Designing an antibody Fv against an Asgard Fe-S oxidoreductase

How do you grip a surface where acids and bases sit side by side, mixed with exposed backbone and a few hydrophobic groups? A charge that suits one residue can repel its neighbour, and any polar group you bury needs a partner to replace water. That was the problem posed by this helix-and-loop site on an Fe-S oxidoreductase from the Asgard group.

Target sequence: MTPFVCNHDGSCEEIRLCCTETEMTLTRKDVERIEALGYDRKDFVVRVMAGFCELRNLNGNCFFYDTKTQVCRIYEDRPEGCRYYPIIYDARRRKCIIDKDCPSGVTVTREEIRKVCHKVRKLVETLRQEAEHSESPC

Starting Fv: VH: QVQLVESGGGVVQPGRSLRLSCASSGFTDNTDAMHWVRQPPGKGLEWVAFILDDRNKKYYSDSVKGRFTISRDNSKNTVYLQMNSLRAEDTALYYCARRNEDIPGSLLLYYWGQGTLVTVSS VL: EIVLTQSPSSLSASVQDRVTITCRASQVIFSMLAWFQQKPGKAPKLLIYAADTLASGVPSRFRGSGSGTDFTLTISSLQPEDFATYYCQQYNILPPTFGGGTKVDIK

Computed backbone of the complex, before any changes:
Amino acid sequence: MTPFVCNHDGSCEEIRLCCTETEMTLTRKDVERIEALGYDRKDFVVRVMAGFCELRNLNGNCFFYDTKTQVCRIYEDRPEGCRYYPIIYDARRRKCIIDKDCPSGVTVTREEIRKVCHKVRKLVETLRQEAEHSESPC
Amino acid sequence: QVQLVESGGGVVQPGRSLRLSCASSGFTDNTDAMHWVRQPPGKGLEWVAFILDDRNKKYYSDSVKGRFTISRDNSKNTVYLQMNSLRAEDTALYYCARRNEDIPGSLLLYYWGQGTLVTVSS
Amino acid sequence: EIVLTQSPSSLSASVQDRVTITCRASQVIFSMLAWFQQKPGKAPKLLIYAADTLASGVPSRFRGSGSGTDFTLTISSLQPEDFATYYCQQYNILPPTFGGGTKVDIK
Repeated sequence: MTPFVCNHDGSCEEIRLCCTETEMTLTRKDVERIEALGYDRKDFVVRVMAGFCELRNLNGNCFFYDTKTQVCRIYEDRPEGCRYYPIIYDARRRKCIIDKDCPSGVTVTREEIRKVCHKVRKLVETLRQEAEHSESPC
Repeated sequence: QVQLVESGGGVVQPGRSLRLSCASSGFTDNTDAMHWVRQPPGKGLEWVAFILDDRNKKYYSDSVKGRFTISRDNSKNTVYLQMNSLRAEDTALYYCARRNEDIPGSLLLYYWGQGTLVTVSS
Repeated sequence: EIVLTQSPSSLSASVQDRVTITCRASQVIFSMLAWFQQKPGKAPKLLIYAADTLASGVPSRFRGSGSGTDFTLTISSLQPEDFATYYCQQYNILPPTFGGGTKVDIK
């Protein structure tokens, strides 16, 4: 089983759910990397509960999703969580799982999850520390 | 009622310095992205520098990097361009420009001032 | 950095003519293209943003189209006040860059 890679090269027939009604939490480093492209965080970051910050949606789509060309405008610089999606962390079960909303998630193997999970756990810890210490980018 | 007014242009010799000012009024967010753009006489537009917000995010074109410094004084609603080591090719009409608060895109140059002329000649 | 190539560099036209100006980007800029009008002695004025969206107060005879790398500004019926120089600008990534301009002169 090859590692799962999601891209918007026109090969996916389904709606890009990760780019619609997005709930992608952002680290400080995510925001700073995207600002280096010339974007203003006020345009693409929203504050949500508990001190966390998420990607803004515009008309039901991720701010960076270009509906005319059907791709992410910042794919190479996308948030860290977007790089691991559909692998996400389930805090209750204390393990990495596949987001059921991703149509391509069925192609992700347990081995692929295990390889990425340490990165996902580290990301979650970074997000919690930033929110707890008022260091979040919103 | 929004307004951008540049000042500080003039005639200087190569190697000298000038400081340009851009005073803004009528905007709700005085920390929003501000740009300098220049236009040599009879030529096209060239982006110079950009200050994104009050968090010290500043960007420069390669042609001015290391010689020009953009800065902001939010208490005066003014953005500055400190131009050091001026060269003849820096001769241009210098505009400040700003995004629209309601339209996404910090690099979209929606509002423009009238420009201030900088002439660098021996 | 992204190079924008405008065509033509100049043209002559009569009032009520249809005028078409093109802008080609050296790499994909999606729909992040703006069009400006500049008259002598004046600052540029935004006409179109997001490739095809009219800025506030701009007459509907101005129309933008395209995405990706190829973009077009069309003036459907040229008016006396439209004789000016037109610039495209990409605002997708730093540094923002401009096309070389298209001067529209009265015939």

All structures and binding outcomes here were computed, and none was measured. H: and L: mark the binder's heavy and light chains, each numbered sequentially, and unprefixed residues belong to the target. Each variant was made from, and compared with, the best design so far, called the parent.

1. The changes were H:Phe50→Gln/H:Arg99→Leu/H:Ser106→Asn. In the starting design, H:Phe50 grazed Gly38, H:Arg99 formed salt bridges with Asp40 and Asp43, and H:Ser106 hydrogen-bonded to the Gly38 backbone. Taken as a set, they appeared to disfavor predicted binding strongly, and the parent stayed. No reliable pose emerged. Leaving the aspartates without their arginine was a plausible cost, though it could not be separated from the other changes.

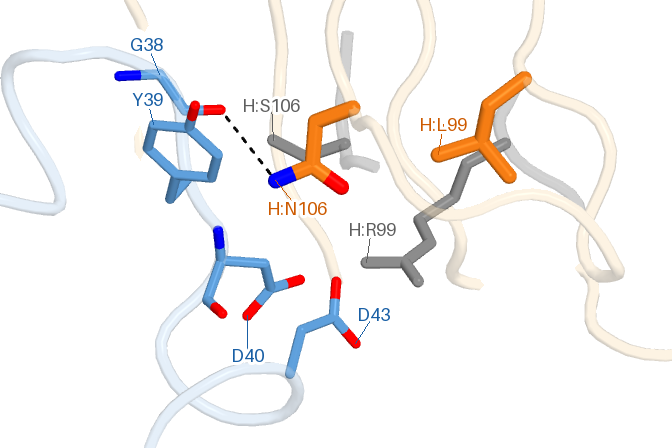
H:Ser106→Asn and H:Arg99→Leu, with old side chains in gray, new ones in orange, and the target's Gly38, Tyr39, Asp40 and Asp43 in blue. These views use one predicted model apiece and draw its polar contacts as dashes; the description keeps to bonds found in a majority of the models.

2. H:Ser106→Pro/L:Leu94→Phe replaced the serine bonded to Gly38 and a leucine that lay against Leu37 and Gly38, with a backbone-to-backbone hydrogen bond to Leu37. When they were introduced, the prediction was much looser binding, and both were dropped. The complex was too uncertain to read. Proline lacks serine's hydroxyl and phenylalanine is bulkier than leucine, but neither could be singled out.

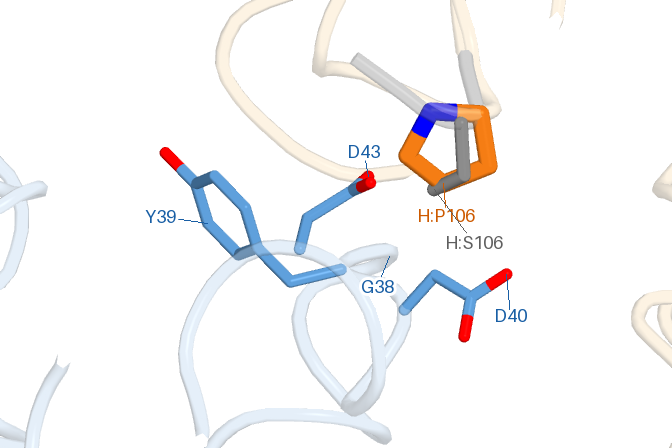
H:Ser106→Pro beside Gly38, Tyr39, Asp40 and Asp43.

3. H:Asp53→Tyr/H:Ser106→Arg exchanged an acid lying near the like charges of Glu35 and Asp40, along with the serine bonded to Gly38. The pair seemed to hurt modelled binding badly and was discarded. There was no trustworthy structure to inspect. Any relief of repulsion may have been outweighed by the difficulty of fitting large side chains where small ones had been.

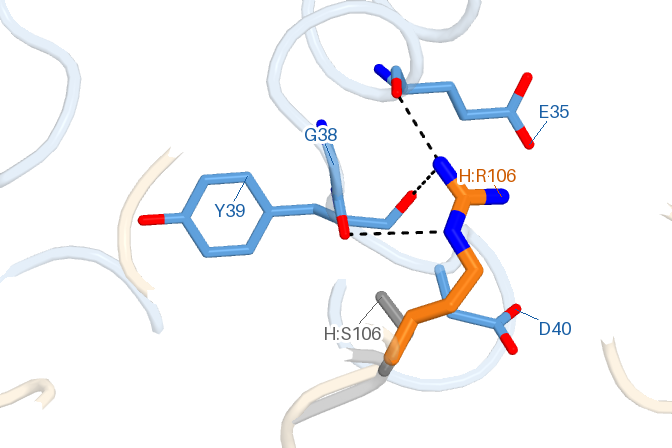
H:Ser106→Arg with Glu35, Gly38, Tyr39 and Asp40.

4. Next came H:Lys57→Gln/H:Gly105→Lys/L:Leu94→Met. H:Lys57 had brushed Glu32 and Glu35, the H:Gly105 backbone had hydrogen-bonded to Asp43, and L:Leu94 had contacted Leu37 and Gly38. Here the changes lowered predicted binding sharply, so the parent stood. The binder could not be placed with confidence. A lysine might have crowded the CDR-H3 loop where glycine had fitted, but that was only a guess.

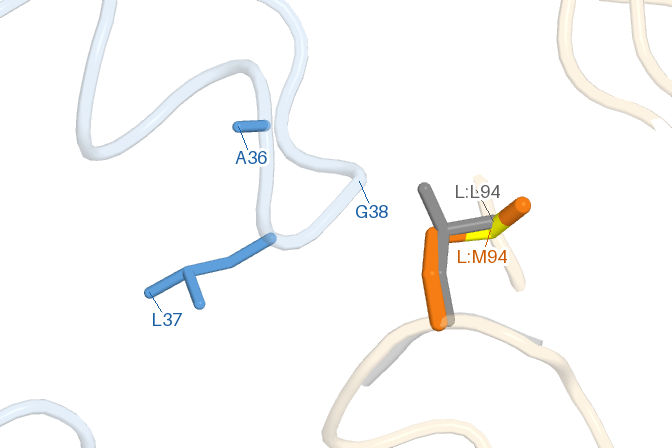
L:Leu94→Met next to Ala36, Leu37 and Gly38.

5. In H:Thr31→Ser/H:Asp54→Ser/L:Asn92→Gln, neither heavy-chain residue had a steady target contact, while L:Asn92 hydrogen-bonded through its backbone to Tyr39. The computed outcome for target engagement was an improvement, and this variant became the parent. L:Gln92 kept the backbone bond and added hydrogen bonds to Tyr39 and to both the side chain and backbone of Arg73. The serines made no steady contact, and the H:Arg99 bridge to Asp40 and the H:Gly105 bond to Asp43 were lost. Glutamine's extra methylene probably brought its amide within reach, although the serines may also have contributed.

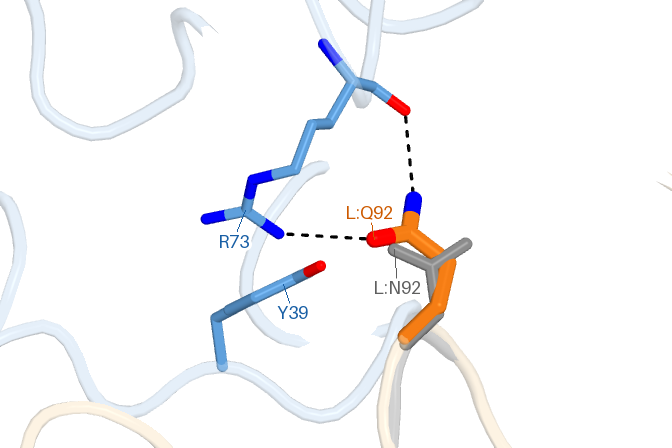
L:Asn92→Gln with Tyr39 and Arg73.

6. H:Phe50→Asn/H:Arg55→His/L:Gln92→Asp altered the ring grazing Gly38, an arginine that bridged to Glu35 while resting against the like-charged Arg41, and the glutamine bonded to Tyr39 and Arg73. With these in place, the binder was predicted to fall far short of the parent, which was retained. H:Asn50 had no steady contact, H:His55 touched and hydrogen-bonded to Arg41, and L:Asp92 kept only the backbone bond to Tyr39. Aspartate was probably too short to reproduce glutamine's network, and losing the Glu35 bridge may have added to the cost.

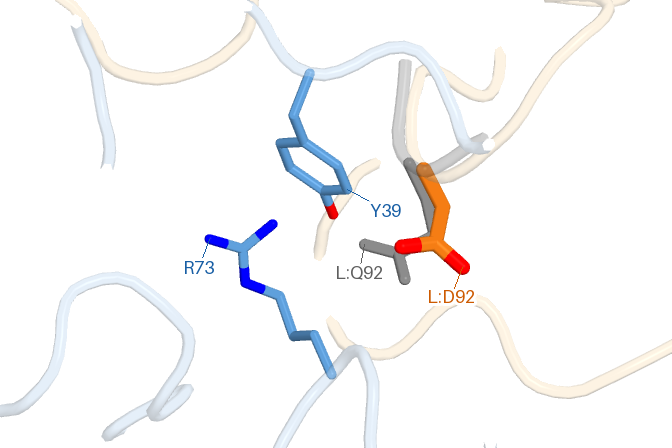
L:Gln92→Asp with Tyr39 and Arg73.

7. H:Leu52→Met changed a CDR-H2 residue that rested on Tyr39 and Asp40. Taken on its own, it appeared to favor predicted binding, and it was carried forward. Methionine kept both contacts and reached Gly38 too, while neighbouring H:Asp53 gained a backbone hydrogen bond to Asp40 and contact with Lys42. A flexible, unbranched side chain probably followed this target loop more closely than leucine could.

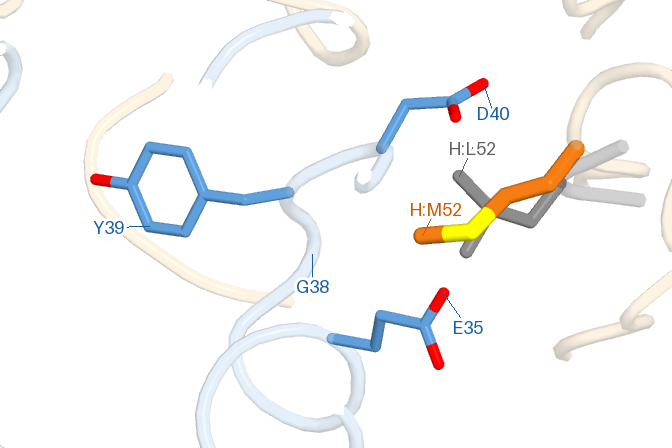
H:Leu52→Met beside Glu35, Gly38, Tyr39 and Asp40.

8. L:Leu94→Phe was tried alone, replacing the leucine that covered Leu37 and Gly38. Introducing it gave much looser modelled binding, and the parent was kept. The backbone bond to Leu37 survived, but the packing against both residues disappeared. In this setting, the rigid ring apparently could not settle where leucine had.

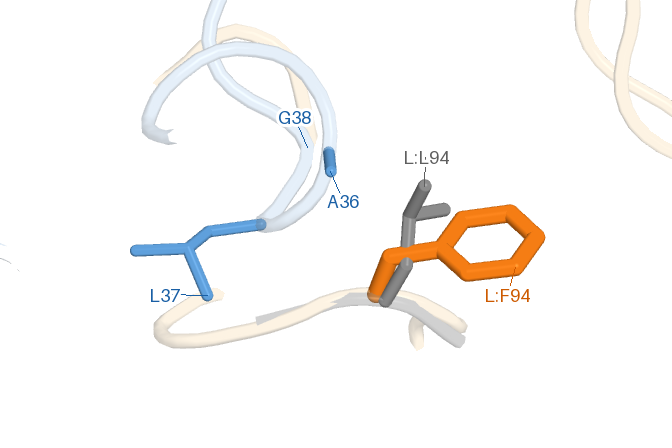
L:Leu94→Phe next to Ala36, Leu37 and Gly38.

9. H:Arg55→Tyr/L:Ser31→Leu/L:Gln92→Arg replaced the arginine against Arg41, a serine hydrogen-bonded to Asp66, and the glutamine linking Tyr39 and Arg73. The combination seemed to hurt predicted binding severely and went no further. H:Tyr55 still touched Arg41, L:Leu31 traded the Asp66 bond for contact with Lys68, and L:Arg92 kept the backbone bond to Tyr39 while bridging to Glu76. Elsewhere, packing was gained at Glu35 and Ala36 but lost at Leu58, and the L:Ala50 backbone bond to Lys68 went. The new salt bridge probably did not repay the missing hydrogen bonds.

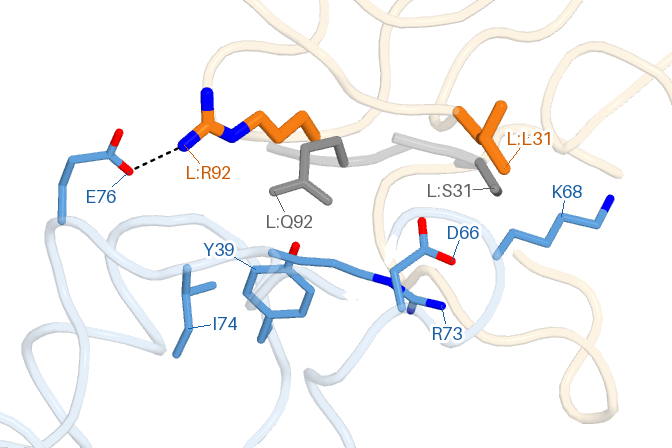
L:Gln92→Arg and L:Ser31→Leu among Tyr39, Asp66, Lys68, Arg73 and Glu76.

10. L:Phe30→Gln changed the CDR-L1 ring that lay across Asp66, Val71 and Arg73. Here a single change greatly lowered computed binding, and it was not kept. No dependable pose was obtained. The likely reason was that a flexible amide could not replace a broad nonpolar face against valine and the aliphatic part of arginine.

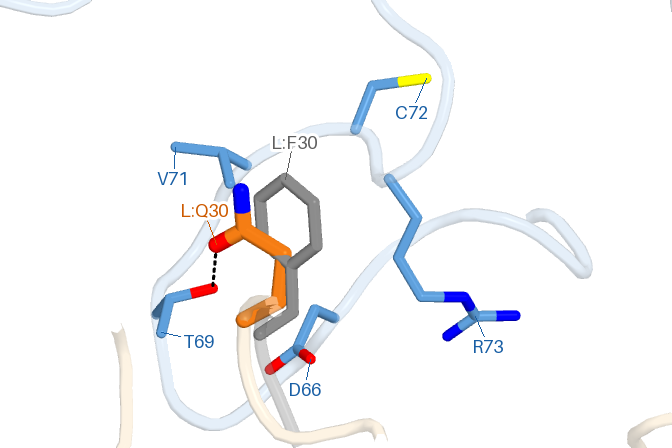
L:Phe30→Gln with Asp66, Thr69, Val71 and Arg73.

11. The changes were H:Asp53→Thr/H:Pro104→Thr/L:Phe30→Ile. H:Asp53 had a backbone bond to the like-charged Asp40 and a salt bridge with Lys42, H:Pro104 touched Leu58 and Phe63, and L:Phe30 covered Asp66, Val71 and Arg73. The predicted outcome for engagement was a large loss, leaving the parent unchanged. H:Thr53 still bonded to Asp40 and touched Lys42, H:Thr104 reached only Phe63, and L:Ile30 kept the ring's partners. However, Lys42 lost its bridges to H:Asp53 and H:Asp29, and L:Gln92 lost bonds to Tyr39 and the Arg73 backbone. The damage therefore seemed spread across the interface.

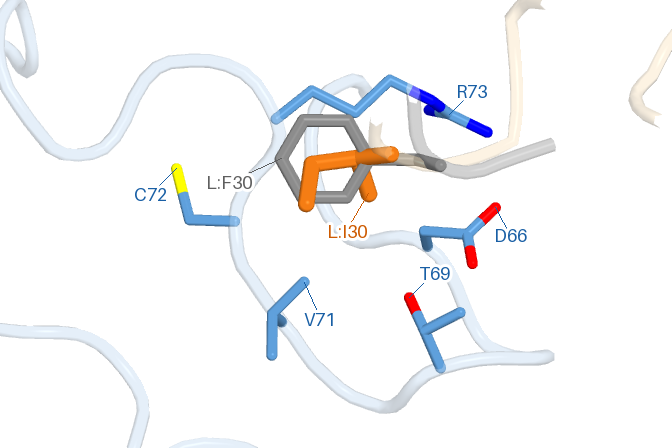
L:Phe30→Ile with Asp66, Thr69, Val71 and Arg73.

12. H:Met52→Arg replaced the methionine lying along Gly38, Tyr39 and Asp40. With it in place, the binder was expected to underperform the parent, so methionine stayed. Arginine leaned on Glu35 and hydrogen-bonded to the Glu35 and Tyr39 backbones. H:Ser106 gained contacts with Tyr39, Asp40 and Asp43, but H:Asp53 lost its backbone bond to Asp40 and its packing against Lys42. The new polar contacts probably did not cover the cost of desolvating a charge and giving up methionine's fit.

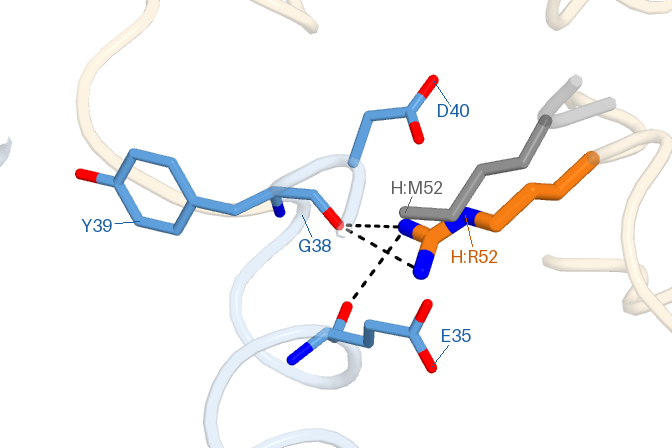
H:Met52→Arg beside Glu35, Gly38, Tyr39 and Asp40.

13. H:Ser106→Pro/L:Leu94→Phe came up again on the current parent, where the serine bonded to the Gly38 backbone and the leucine covered Leu37 and Gly38. Introducing the pair gave looser predicted binding, and it was set aside. H:Pro106 exchanged the hydrogen bond for contact with Tyr39, while L:Phe94 held only its backbone bond to Leu37. The loss was milder than with L:Phe94 alone, suggesting that proline partly compensated.

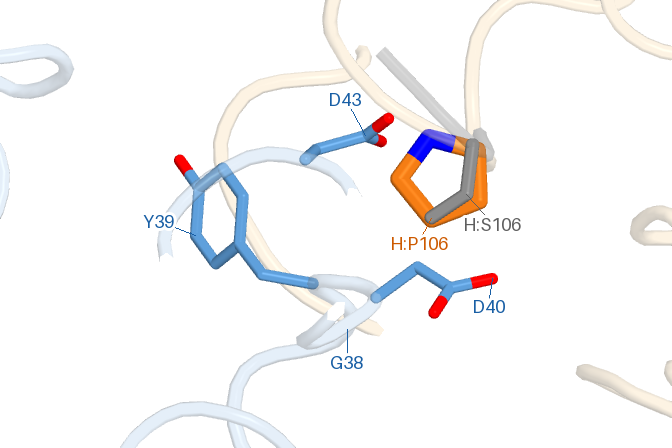
H:Ser106→Pro with Gly38, Tyr39, Asp40 and Asp43.

14. L:Phe30→Trp/L:Ser31→Tyr enlarged both the ring over Asp66, Val71 and Arg73 and the serine bonded to Asp66. This seemed to hurt modelled binding greatly, and the parent remained. L:Trp30 kept the ring's contacts, adding Thr69 and a hydrogen bond to the Arg73 backbone. L:Tyr31 touched Asp66 without bonding to it, H:Pro104 left Leu58, and L:Ala50 lost its bond to Lys68. The contacts did not readily explain so large a drop, although adjacent bulky rings may have shifted the binder.

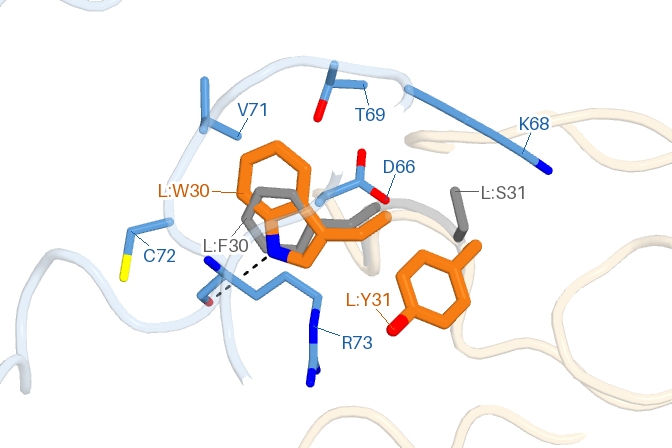
L:Phe30→Trp and L:Ser31→Tyr among Asp66, Lys68, Thr69, Val71 and Arg73.

15. H:Gly105→Ala/L:Leu94→Phe changed a glycine that only skimmed Asp43 and the leucine on Leu37 and Gly38. Here the pair raised predicted binding, and both changes were kept. H:Ala105 still hardly met Asp43, but L:Phe94 now packed against Leu37 as well as bonding to its backbone. H:Pro104 gained Asp43 and lost Leu58, H:Lys57 settled against Glu35, H:Arg99 came near the like-charged Lys42, and L:Ala50 lost its Lys68 bond. Only the alanine distinguished this design from variant 8, so it may have restricted CDR-H3 and adjusted the docking enough to seat the ring. It was never tested alone.

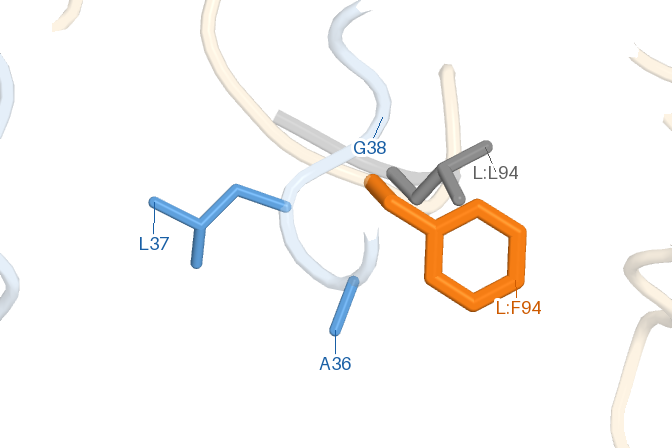
L:Leu94→Phe with Ala36, Leu37 and Gly38.

Variant 15 was the best overall, with a confidently modelled interface and far better predicted binding than the start. It carried H:Thr31→Ser/H:Leu52→Met/H:Asp54→Ser/H:Gly105→Ala/L:Asn92→Gln/L:Leu94→Phe.

Final Fv: VH: QVQLVESGGGVVQPGRSLRLSCASSGFTDNSDAMHWVRQPPGKGLEWVAFIMDSRNKKYYSDSVKGRFTISRDNSKNTVYLQMNSLRAEDTALYYCARRNEDIPASLLLYYWGQGTLVTVSS VL: EIVLTQSPSSLSASVQDRVTITCRASQVIFSMLAWFQQKPGKAPKLLIYAADTLASGVPSRFRGSGSGTDFTLTISSLQPEDFATYYCQQYQIFPPTFGGGTKVDIK

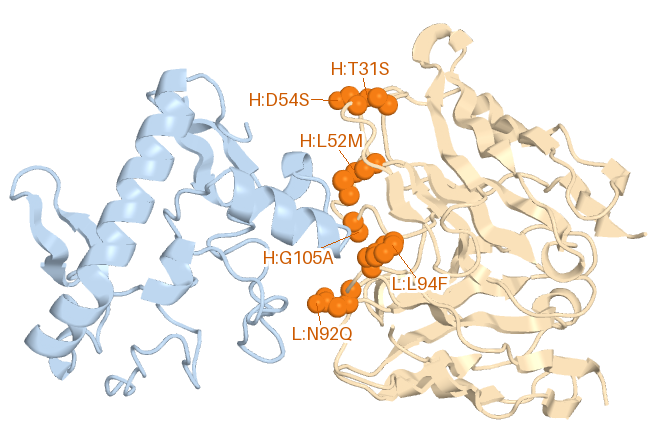
The final complex, with the target in pale blue, the binder in pale orange, and side chains that differ from the start as orange spheres.

So what did this target want? The predictions favored close coverage of the Leu37 to Asp40 stretch and the patch around Arg73. The clearest preferences, supported by single changes, were a flexible nonpolar methionine at H:52 and an aromatic phenylalanine at L:30. At L:92 they favored an amide long enough to link Tyr39 and Arg73, though that position always changed alongside others. L:94 supplied a backbone bond and hydrophobic contact to Leu37, with leucine preferred when H:105 was glycine and phenylalanine working when it was alanine. Around this core, the final model placed H:Pro104 against Phe63 and paired H:Asp29 and H:Asp32 with Lys42, H:Arg99 with Asp43, and L:Asp52 with Lys68.

The predictions disfavored glutamine at L:30 and arginine at H:52. Less certainly, since the changes came in groups, they disfavored a charge at L:92, bulky residues at L:31, long basic residues at H:105 or H:106, and removal of H:Arg99. Extra contacts did not reliably improve predicted binding when they displaced existing packing or hydrogen bonds.